A Minibinder for a Blue Copper Domain Protein

The surface this minibinder covers has two parts. One is a helix near the start of the target chain, with basic residues followed by leucine, threonine and alanine. The other is a group of loops and short structured segments that mix prolines and glutamines with charged side chains. The target is a blue (type 1) copper domain-containing protein, and the 67-residue binder meets it with four strands and their loops. Nothing here has been assayed: the structures and all effects on binding are a model's predictions.

Target sequence: MARDNAVSRRTALKLTGAAASTALVAGCGGSGNGDGNGNGNGNGNGNGGGASEYEAEAGEEIMFSAQTSHWEGVSPSAIEGSENPTIVLSEGEEYTIGWNQGNGQPHNIEIVDSDDSVVNDLSTEQVSDEEPSDQTLTFTANSDMAEYVCRPHQTQMRGTLQVE

Starting binder sequence: QKEIYYYNGKPFEIKGEIKEKGTFEKDGKTYKYVYYVDDRGYELYAVFDEDNNFVSMFFADKEPKLV

Folding the sequences together gives this model.
Amino acid sequence: MARDNAVSRRTALKLTGAAASTALVAGCGGSGNGDGNGNGNGNGNGNGGGASEYEAEAGEEIMFSAQTSHWEGVSPSAIEGSENPTIVLSEGEEYTIGWNQGNGQPHNIEIVDSDDSVVNDLSTEQVSDEEPSDQTLTFTANSDMAEYVCRPHQTQMRGTLQVE
Amino acid sequence: QKEIYYYNGKPFEIKGEIKEKGTFEKDGKTYKYVYYVDDRGYELYAVFDEDNNFVSMFFADKEPKLV
């Protein structure tokens, strides 16, 4: 019997599956030898459907889909389909923020200050559930709060909280 | 010994105790992985391409190894 020393067969399958997700660049072959990849296609994530900035109502619940490449708005409908929208909050008001749709990768949600430090322990457990029910934070908005972020994907799943 | 990783050209830091680093091949391309325990205690695999650009992450398999 073969020994799988430090990496199980399940882990090896996950590694190769993760690499497969990078093979989605088939649409950009329009120019022959162009270096257009540096210029991008001029859409800067223009595939979002919802508002890029949203003023939340006091007491409102803001929910996302964890897409790995971005937080995608799910509710309220004004942010549905948006990518990492800015959420404008009123200082002193209570809100709920979270995610209820995942994709099998590890995600959580944290509220952080401008130094990327978690504010008031506002952090959820990291889970890979595709329909989590416990990934919400209920909080009173204050001016220390700068961003909502998924810690495992902290560079791509990060949105602004604008507390006014 | 510290390798610098990127997302969109910006530094991306692995925060935690690195347990293993390695490489693998897929479709003629070389990928890198980092197996680590983050500062919240989660064991994760992070995957990067050969230019150290982030690709994906997943929870490490905690099953006992058959050795």

Each variant carries one substitution in the template, meaning the best binder so far.

Phe12 to Met, compared with the starting template, is predicted to reduce affinity for the target. The phenylalanine sits in a binder loop and only grazes target Pro152 and Thr155. The methionine variant cannot be placed reliably on the target, so its contacts are unknown. The ring may matter more for the shape of its loop than for those light contacts.

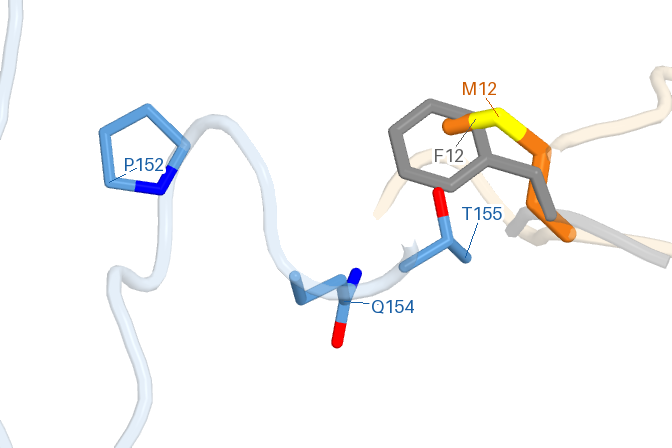
Phe12 to Met, laid onto the template's pose near target Pro152, Gln154 and Thr155, with the old side chain gray, the new one orange and target residues blue. Only one of the repeated predictions is pictured each time, with dashes for its possible hydrogen bonds; the text follows the consensus of the predictions, so the two can differ.

Relative to the template, Lys15 to Tyr is expected to bind better. The loop lysine forms a salt bridge with target Asp116, but also lies near the positive charge of target Arg151. Tyrosine rests against target Gln154 instead. Elsewhere, binder Arg40 gains packing against target Arg151, and the backbone of binder Pro11 hydrogen-bonds to target Gln156. Less repulsion and new packing plausibly outweigh the lost salt bridge. Tyr15 is carried forward.

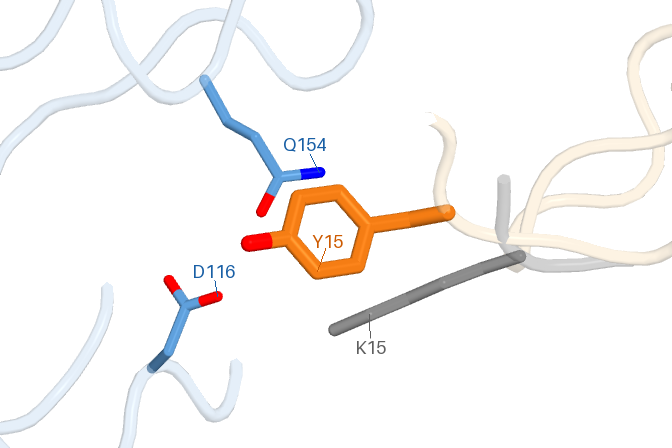
Lys15 to Tyr, with target Asp116 and Gln154.

For Phe59 to Tyr, the prediction is binding much weaker than the template's. In the fourth strand, the phenylalanine packs against target Pro106, Gln126, Val127 and Ser128, while its backbone hydrogen-bonds to target Lys14. The variant has no dependable pose. Tyrosine adds only a hydroxyl, which suggests that this site has little room beyond the ring or little tolerance for a polar group. Phe59 stays.

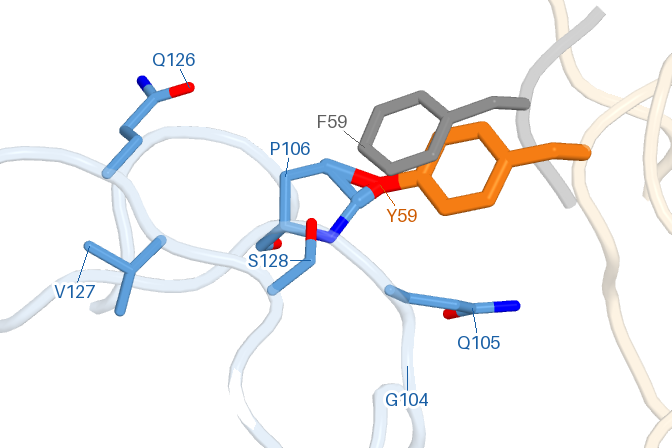
Phe59 to Tyr, with target Pro106, Gln126, Val127 and Ser128.

Tyr42 to Glu is predicted to reduce affinity greatly compared with the template. This third-strand tyrosine lies against target Glu125 and Gln126 and hydrogen-bonds to the latter's backbone. With glutamate, the model finds no convincing placement. Losing the ring probably costs packing, and a negative charge would be poorly suited to a place beside target Glu125.

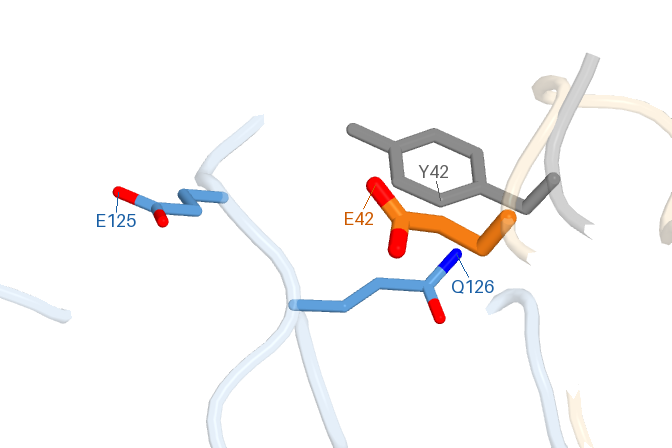
Tyr42 to Glu, with target Glu125 and Gln126.

Relative to the template, Tyr31 to Arg is expected to bind worse. The tyrosine, in the second strand, covers Ala19 of the target helix. Arginine makes no lasting contact, the binder shifts, and the backbone hydrogen bond from its Phe59 to target Lys14 disappears. A flat ring seems a better partner for alanine's methyl group than a flexible, charged chain.

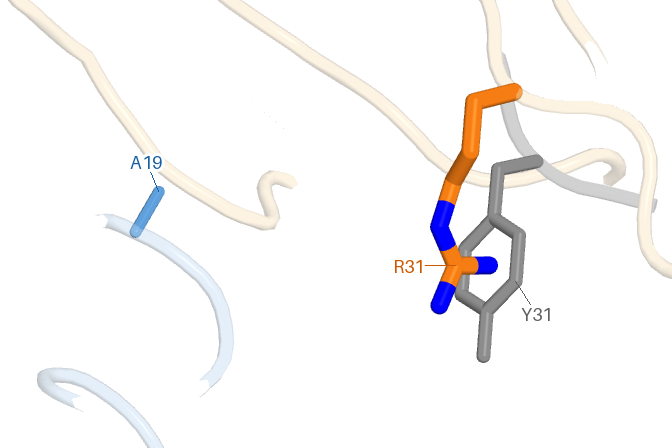
Tyr31 to Arg, with target Ala19.

For Glu13 to Met, predicted binding improves over the template. Both side chains merely brush target Thr155 from a binder loop, so the contacts do not explain the gain. Met13 joins Tyr15 in the template.

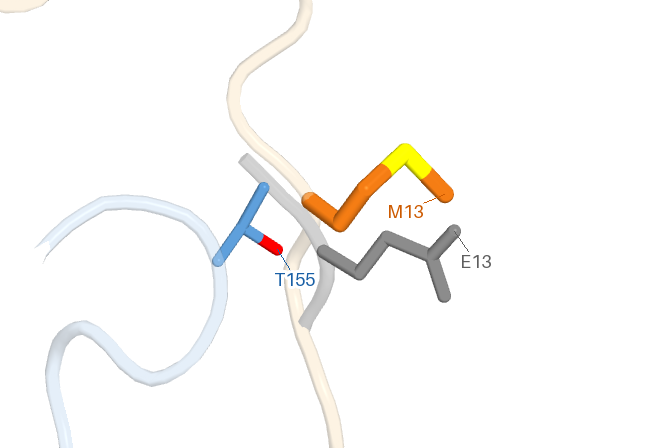
Glu13 to Met, with target Thr155.

Phe54 to Leu, compared with this template, is predicted to reduce affinity. The loop phenylalanine packs against target Thr68 and Gln105, whereas leucine scarcely reaches Gln105. Some contacts appear elsewhere, but binder Phe59 loses its hold on target Lys14 and Ser128. Leucine remains hydrophobic, yet apparently lacks the breadth to span this patch.

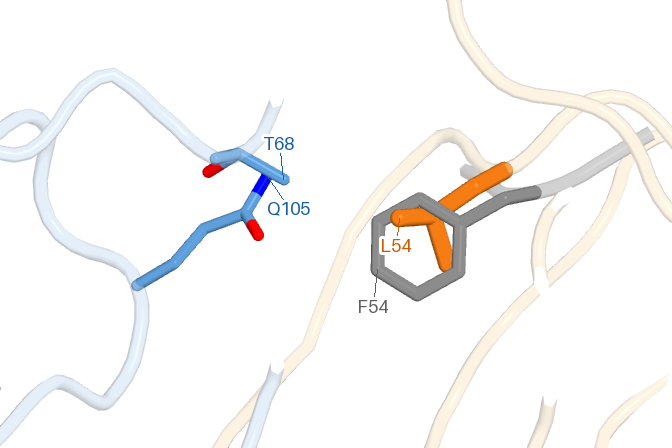
Phe54 to Leu, with target Thr68 and Gln105.

Relative to the template, Phe54 to Tyr is expected to bind better. The ring keeps its contacts with target Thr68 and Gln105, adds packing against target His153, and now carries a hydroxyl, with hydrogen bonds forming to both Gln105 and His153. The likely advantage is that polar partners are engaged without giving up aromatic packing. The same chemical change thus has opposite predicted effects at binder positions 54 and 59. Tyr54 enters the template.

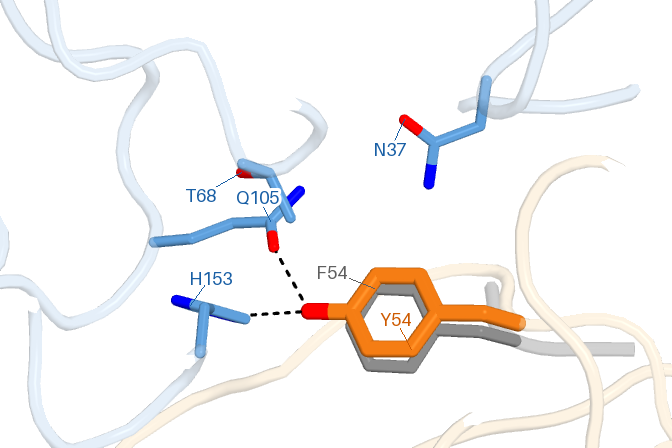
Phe54 to Tyr, with target Thr68, Gln105 and His153.

For Arg40 to Tyr, computed binding is far weaker than the template's. The loop arginine forms a salt bridge with target Glu110 and packs against target Arg151 despite their like charges. Tyrosine keeps that packing and hydrogen-bonds to Glu110, but the binder moves, losing contacts with Thr16 and Ala19 on the target helix. A neutral hydrogen bond appears to be a poor replacement for the charge pair.

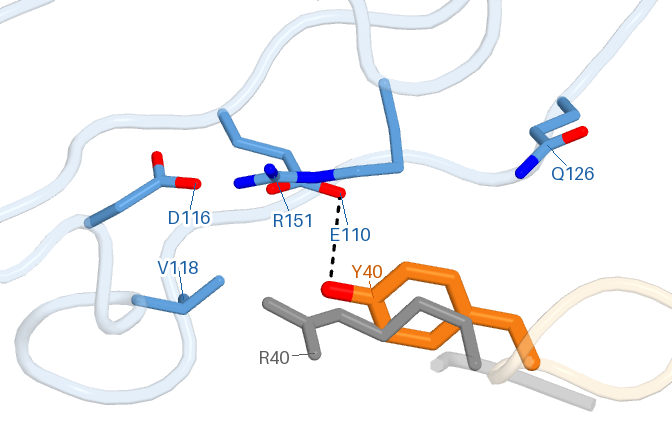
Arg40 to Tyr, with target Glu110, Gln126 and Arg151.

Phe12 to Tyr, compared with the template, is predicted to leave affinity about the same. In the current template the phenylalanine leans on target Gln156, and tyrosine does likewise, although binder Asp61 loses a hydrogen bond to target Thr11. Together with the methionine variant, this suggests that the ring is useful and the hydroxyl adds little. Phe12 is retained.

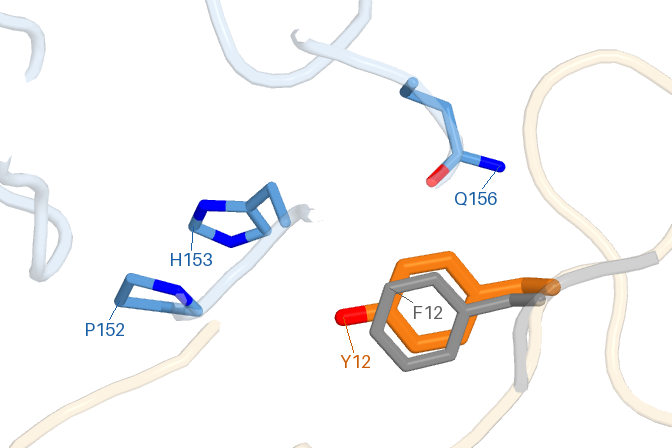
Phe12 to Tyr, with target Pro152, His153 and Gln156.

Relative to the template, Tyr54 to Asn is expected to bind worse. Asparagine still hydrogen-bonds to target Gln105, but gives up the bond to target His153 and all of the ring's packing, and the binder changes position. As with leucine, a smaller side chain seems unable to do the ring's work, even when it supplies a polar group.

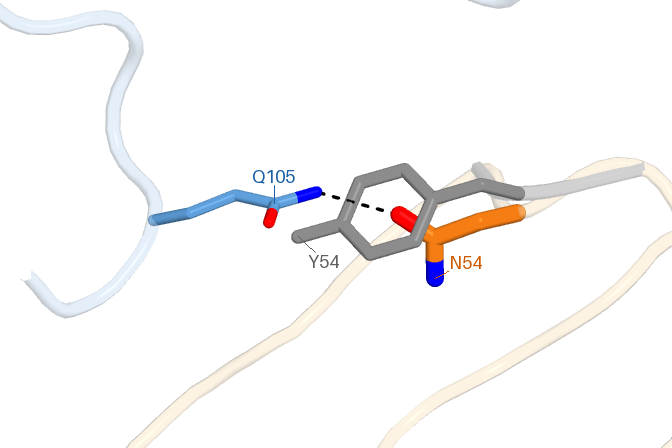
Tyr54 to Asn beside target Gln105, with the template laid onto the variant's pose.

For Arg40 to Asn, the prediction is a large loss of binding against the template. Asparagine hydrogen-bonds to target Glu110 in place of the salt bridge and no longer packs against target Arg151. The pose changes, and the binder's fourth strand loses contacts with target Lys14 and Ala18. This second neutral replacement again points to the value of the positive charge.

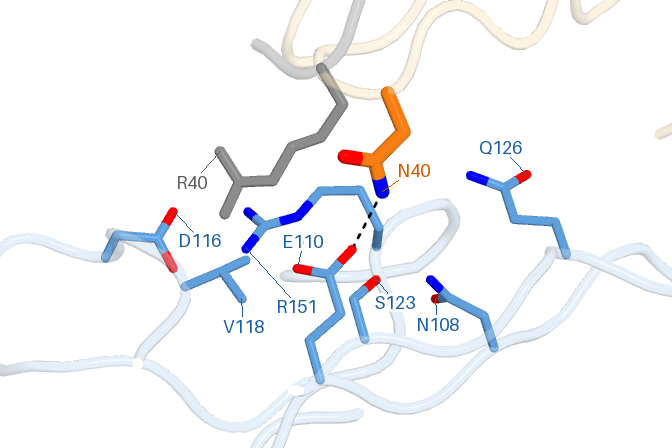
Arg40 to Asn, with target Glu110, Gln126 and Arg151.

Tyr42 to Met, compared with the template, is predicted to reduce affinity sharply. Methionine still touches target Gln126 but makes no hydrogen bond to its backbone. The binder shifts and loses contacts with target Lys14 and Ala18. Since neutral methionine fares badly just as glutamate does, charge cannot be the whole explanation; the common loss is a rigid ring presenting a hydroxyl to the target backbone.

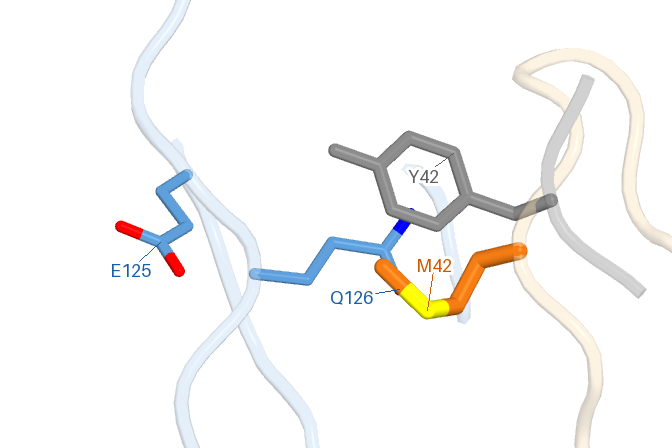
Tyr42 to Met, with target Glu125 and Gln126.

Relative to the template, Asp61 to Ser is expected to bind much worse. From the loop after the fourth strand, the aspartate forms salt bridges with target Arg10 and Lys14 and hydrogen bonds with target Ser8 and Thr11. Serine holds none of these steadily, and the pose moves. Its short, neutral side chain presumably cannot replace a carboxylate at this basic end of the helix.

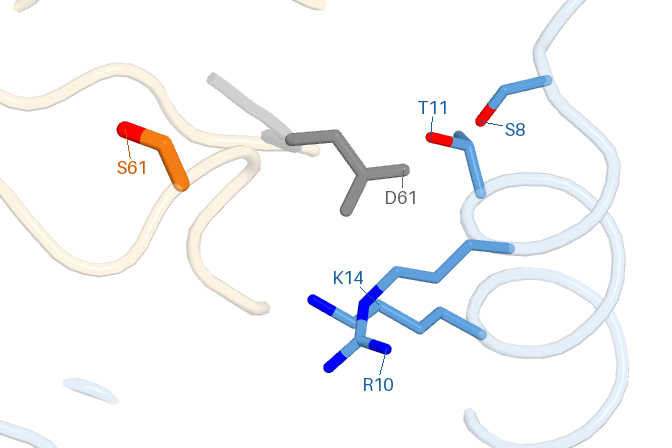
Asp61 to Ser, with target Ser8, Arg10, Thr11 and Lys14.

For Phe59 to Trp, modelled binding falls far below the template's. Tryptophan keeps the phenylalanine's contacts and even adds a hydrogen bond to target Gln126. Nearby, however, binder Asp61 loses its salt bridge with target Lys14, its hydrogen bond to target Thr11 and its packing against target Arg10. The larger ring may be accommodated at that neighbor's expense, consistent with the tight fit suggested by tyrosine.

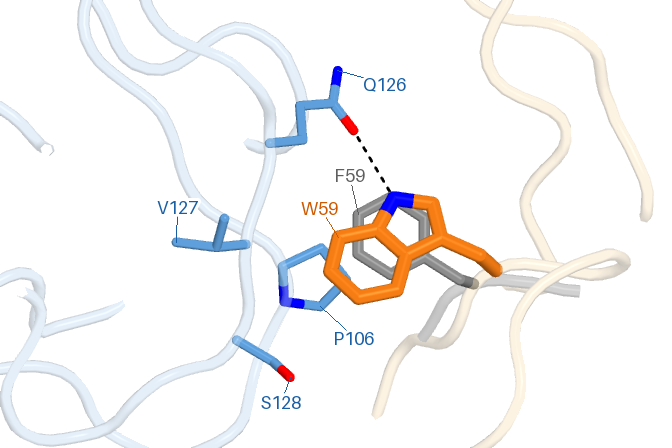
Phe59 to Trp, with target Pro106, Gln126, Val127 and Ser128.

Arg40 to Glu, compared with the template, is predicted to reduce affinity. Glutamate packs against target Arg151 and hydrogen-bonds to target Gln126, but faces target Glu110 with a like charge. The binder shifts, shedding contacts with target Thr16 and Ala19. All three replacements lose the salt bridge, a likely shared cause, though the contacts do not clearly explain why reversing the charge costs less than removing it.

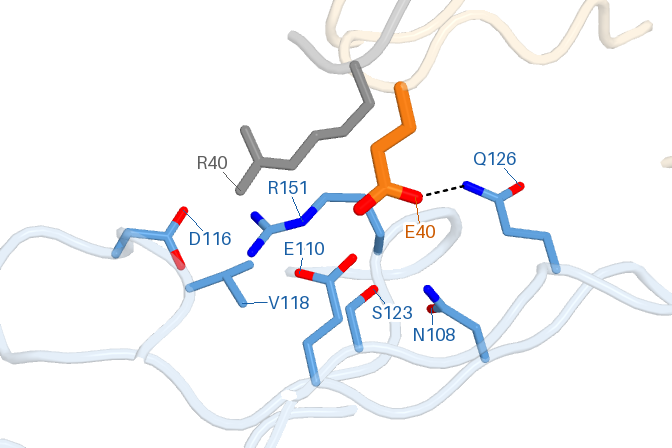
Arg40 to Glu, with target Glu110, Gln126 and Arg151.

Relative to the template, Tyr33 to Val is expected to bind worse. Either residue reaches target Leu15 from the second strand. With valine, however, the pose changes, so that binder Lys26 leaves target Thr16 and Ala19, and binder Tyr31 also leaves Ala19. The larger side chain may help set how the sheet lies against the helix.

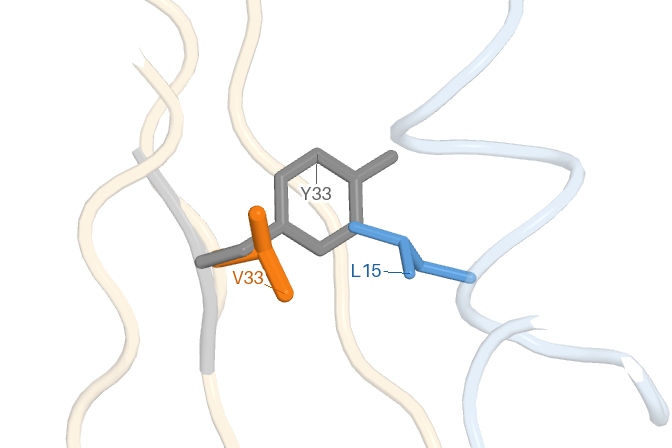
Tyr33 to Val beside target Leu15, with the template laid onto the variant's pose.

For Tyr7 to Phe, the prediction is greatly weakened binding relative to the template. The loop tyrosine packs against target Thr68, Ser69 and Gln156. Phenylalanine instead meets target Pro106 in an altered pose, and binder Phe12 and Arg40 lose their packing against target Gln156 and Arg151, respectively. The hydroxyl may favor the more polar site, but no hydrogen bond to the target accounts for so large an effect.

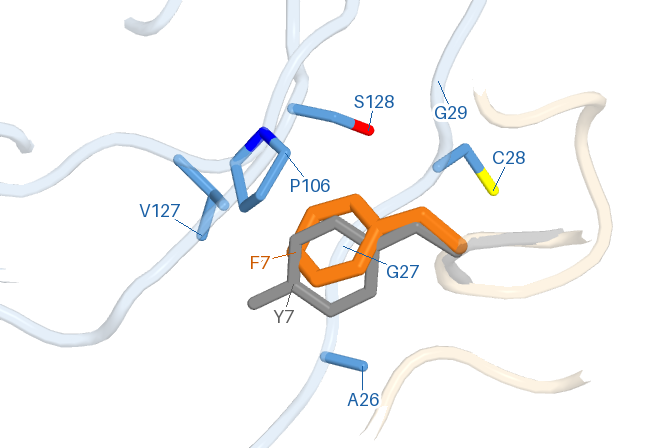
Tyr7 to Phe near target Pro106, Val127 and Ser128, with the template laid onto the variant's pose.

Asp61 to Pro, compared with the template, is predicted to reduce affinity greatly. The aspartate's salt bridges and hydrogen bonds vanish, proline finds no stable partner, and the displaced binder also loses contacts with target Thr16 and Ala19. Proline may constrain the loop, but the similar result with serine suggests that losing the carboxylate is explanation enough.

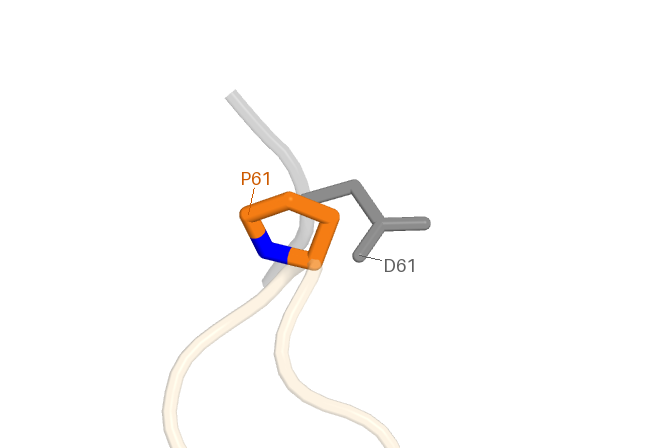
Asp61 to Pro, with the template laid onto the variant's pose and no target residue near enough to draw.

The best design overall carries Glu13 to Met, Lys15 to Tyr and Phe54 to Tyr. It is predicted to bind far better than the starting binder, and its interface is modelled with confidence.

Final binder sequence: QKEIYYYNGKPFMIYGEIKEKGTFEKDGKTYKYVYYVDDRGYELYAVFDEDNNYVSMFFADKEPKLV

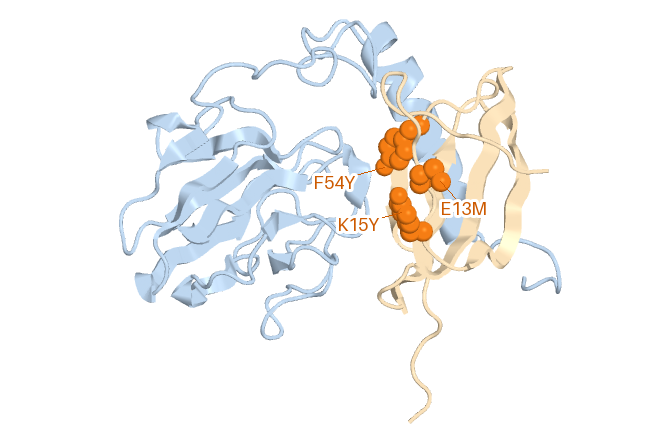
The final complex, with the target pale blue, the binder pale orange and the side chains that differ from the start as orange spheres.

The predictions favor a binder that holds both parts of this surface. Along the target helix, they favor aspartate at binder position 61, facing target Arg10 and Lys14, and tyrosines at 31 and 33, covering target Ala19 and Leu15. Binder Phe24 and Phe58 also line the helix, though no variant tests them. Across the rest of the site, they favor phenylalanine at binder position 59, arginine at 40 to pair with target Glu110, and tyrosines at 42 and 54, where packing and hydrogen bonding come together. Tyrosine is also preferred at 7 and 15, either phenylalanine or tyrosine serves at 12, and methionine is preferred to glutamate at 13 for no evident reason.

The changes to avoid, by the same predictions, are removing the charges at binder positions 40 and 61, enlarging the ring at 59, dropping the hydroxyl at 7, and replacing the interface rings with nonaromatic side chains.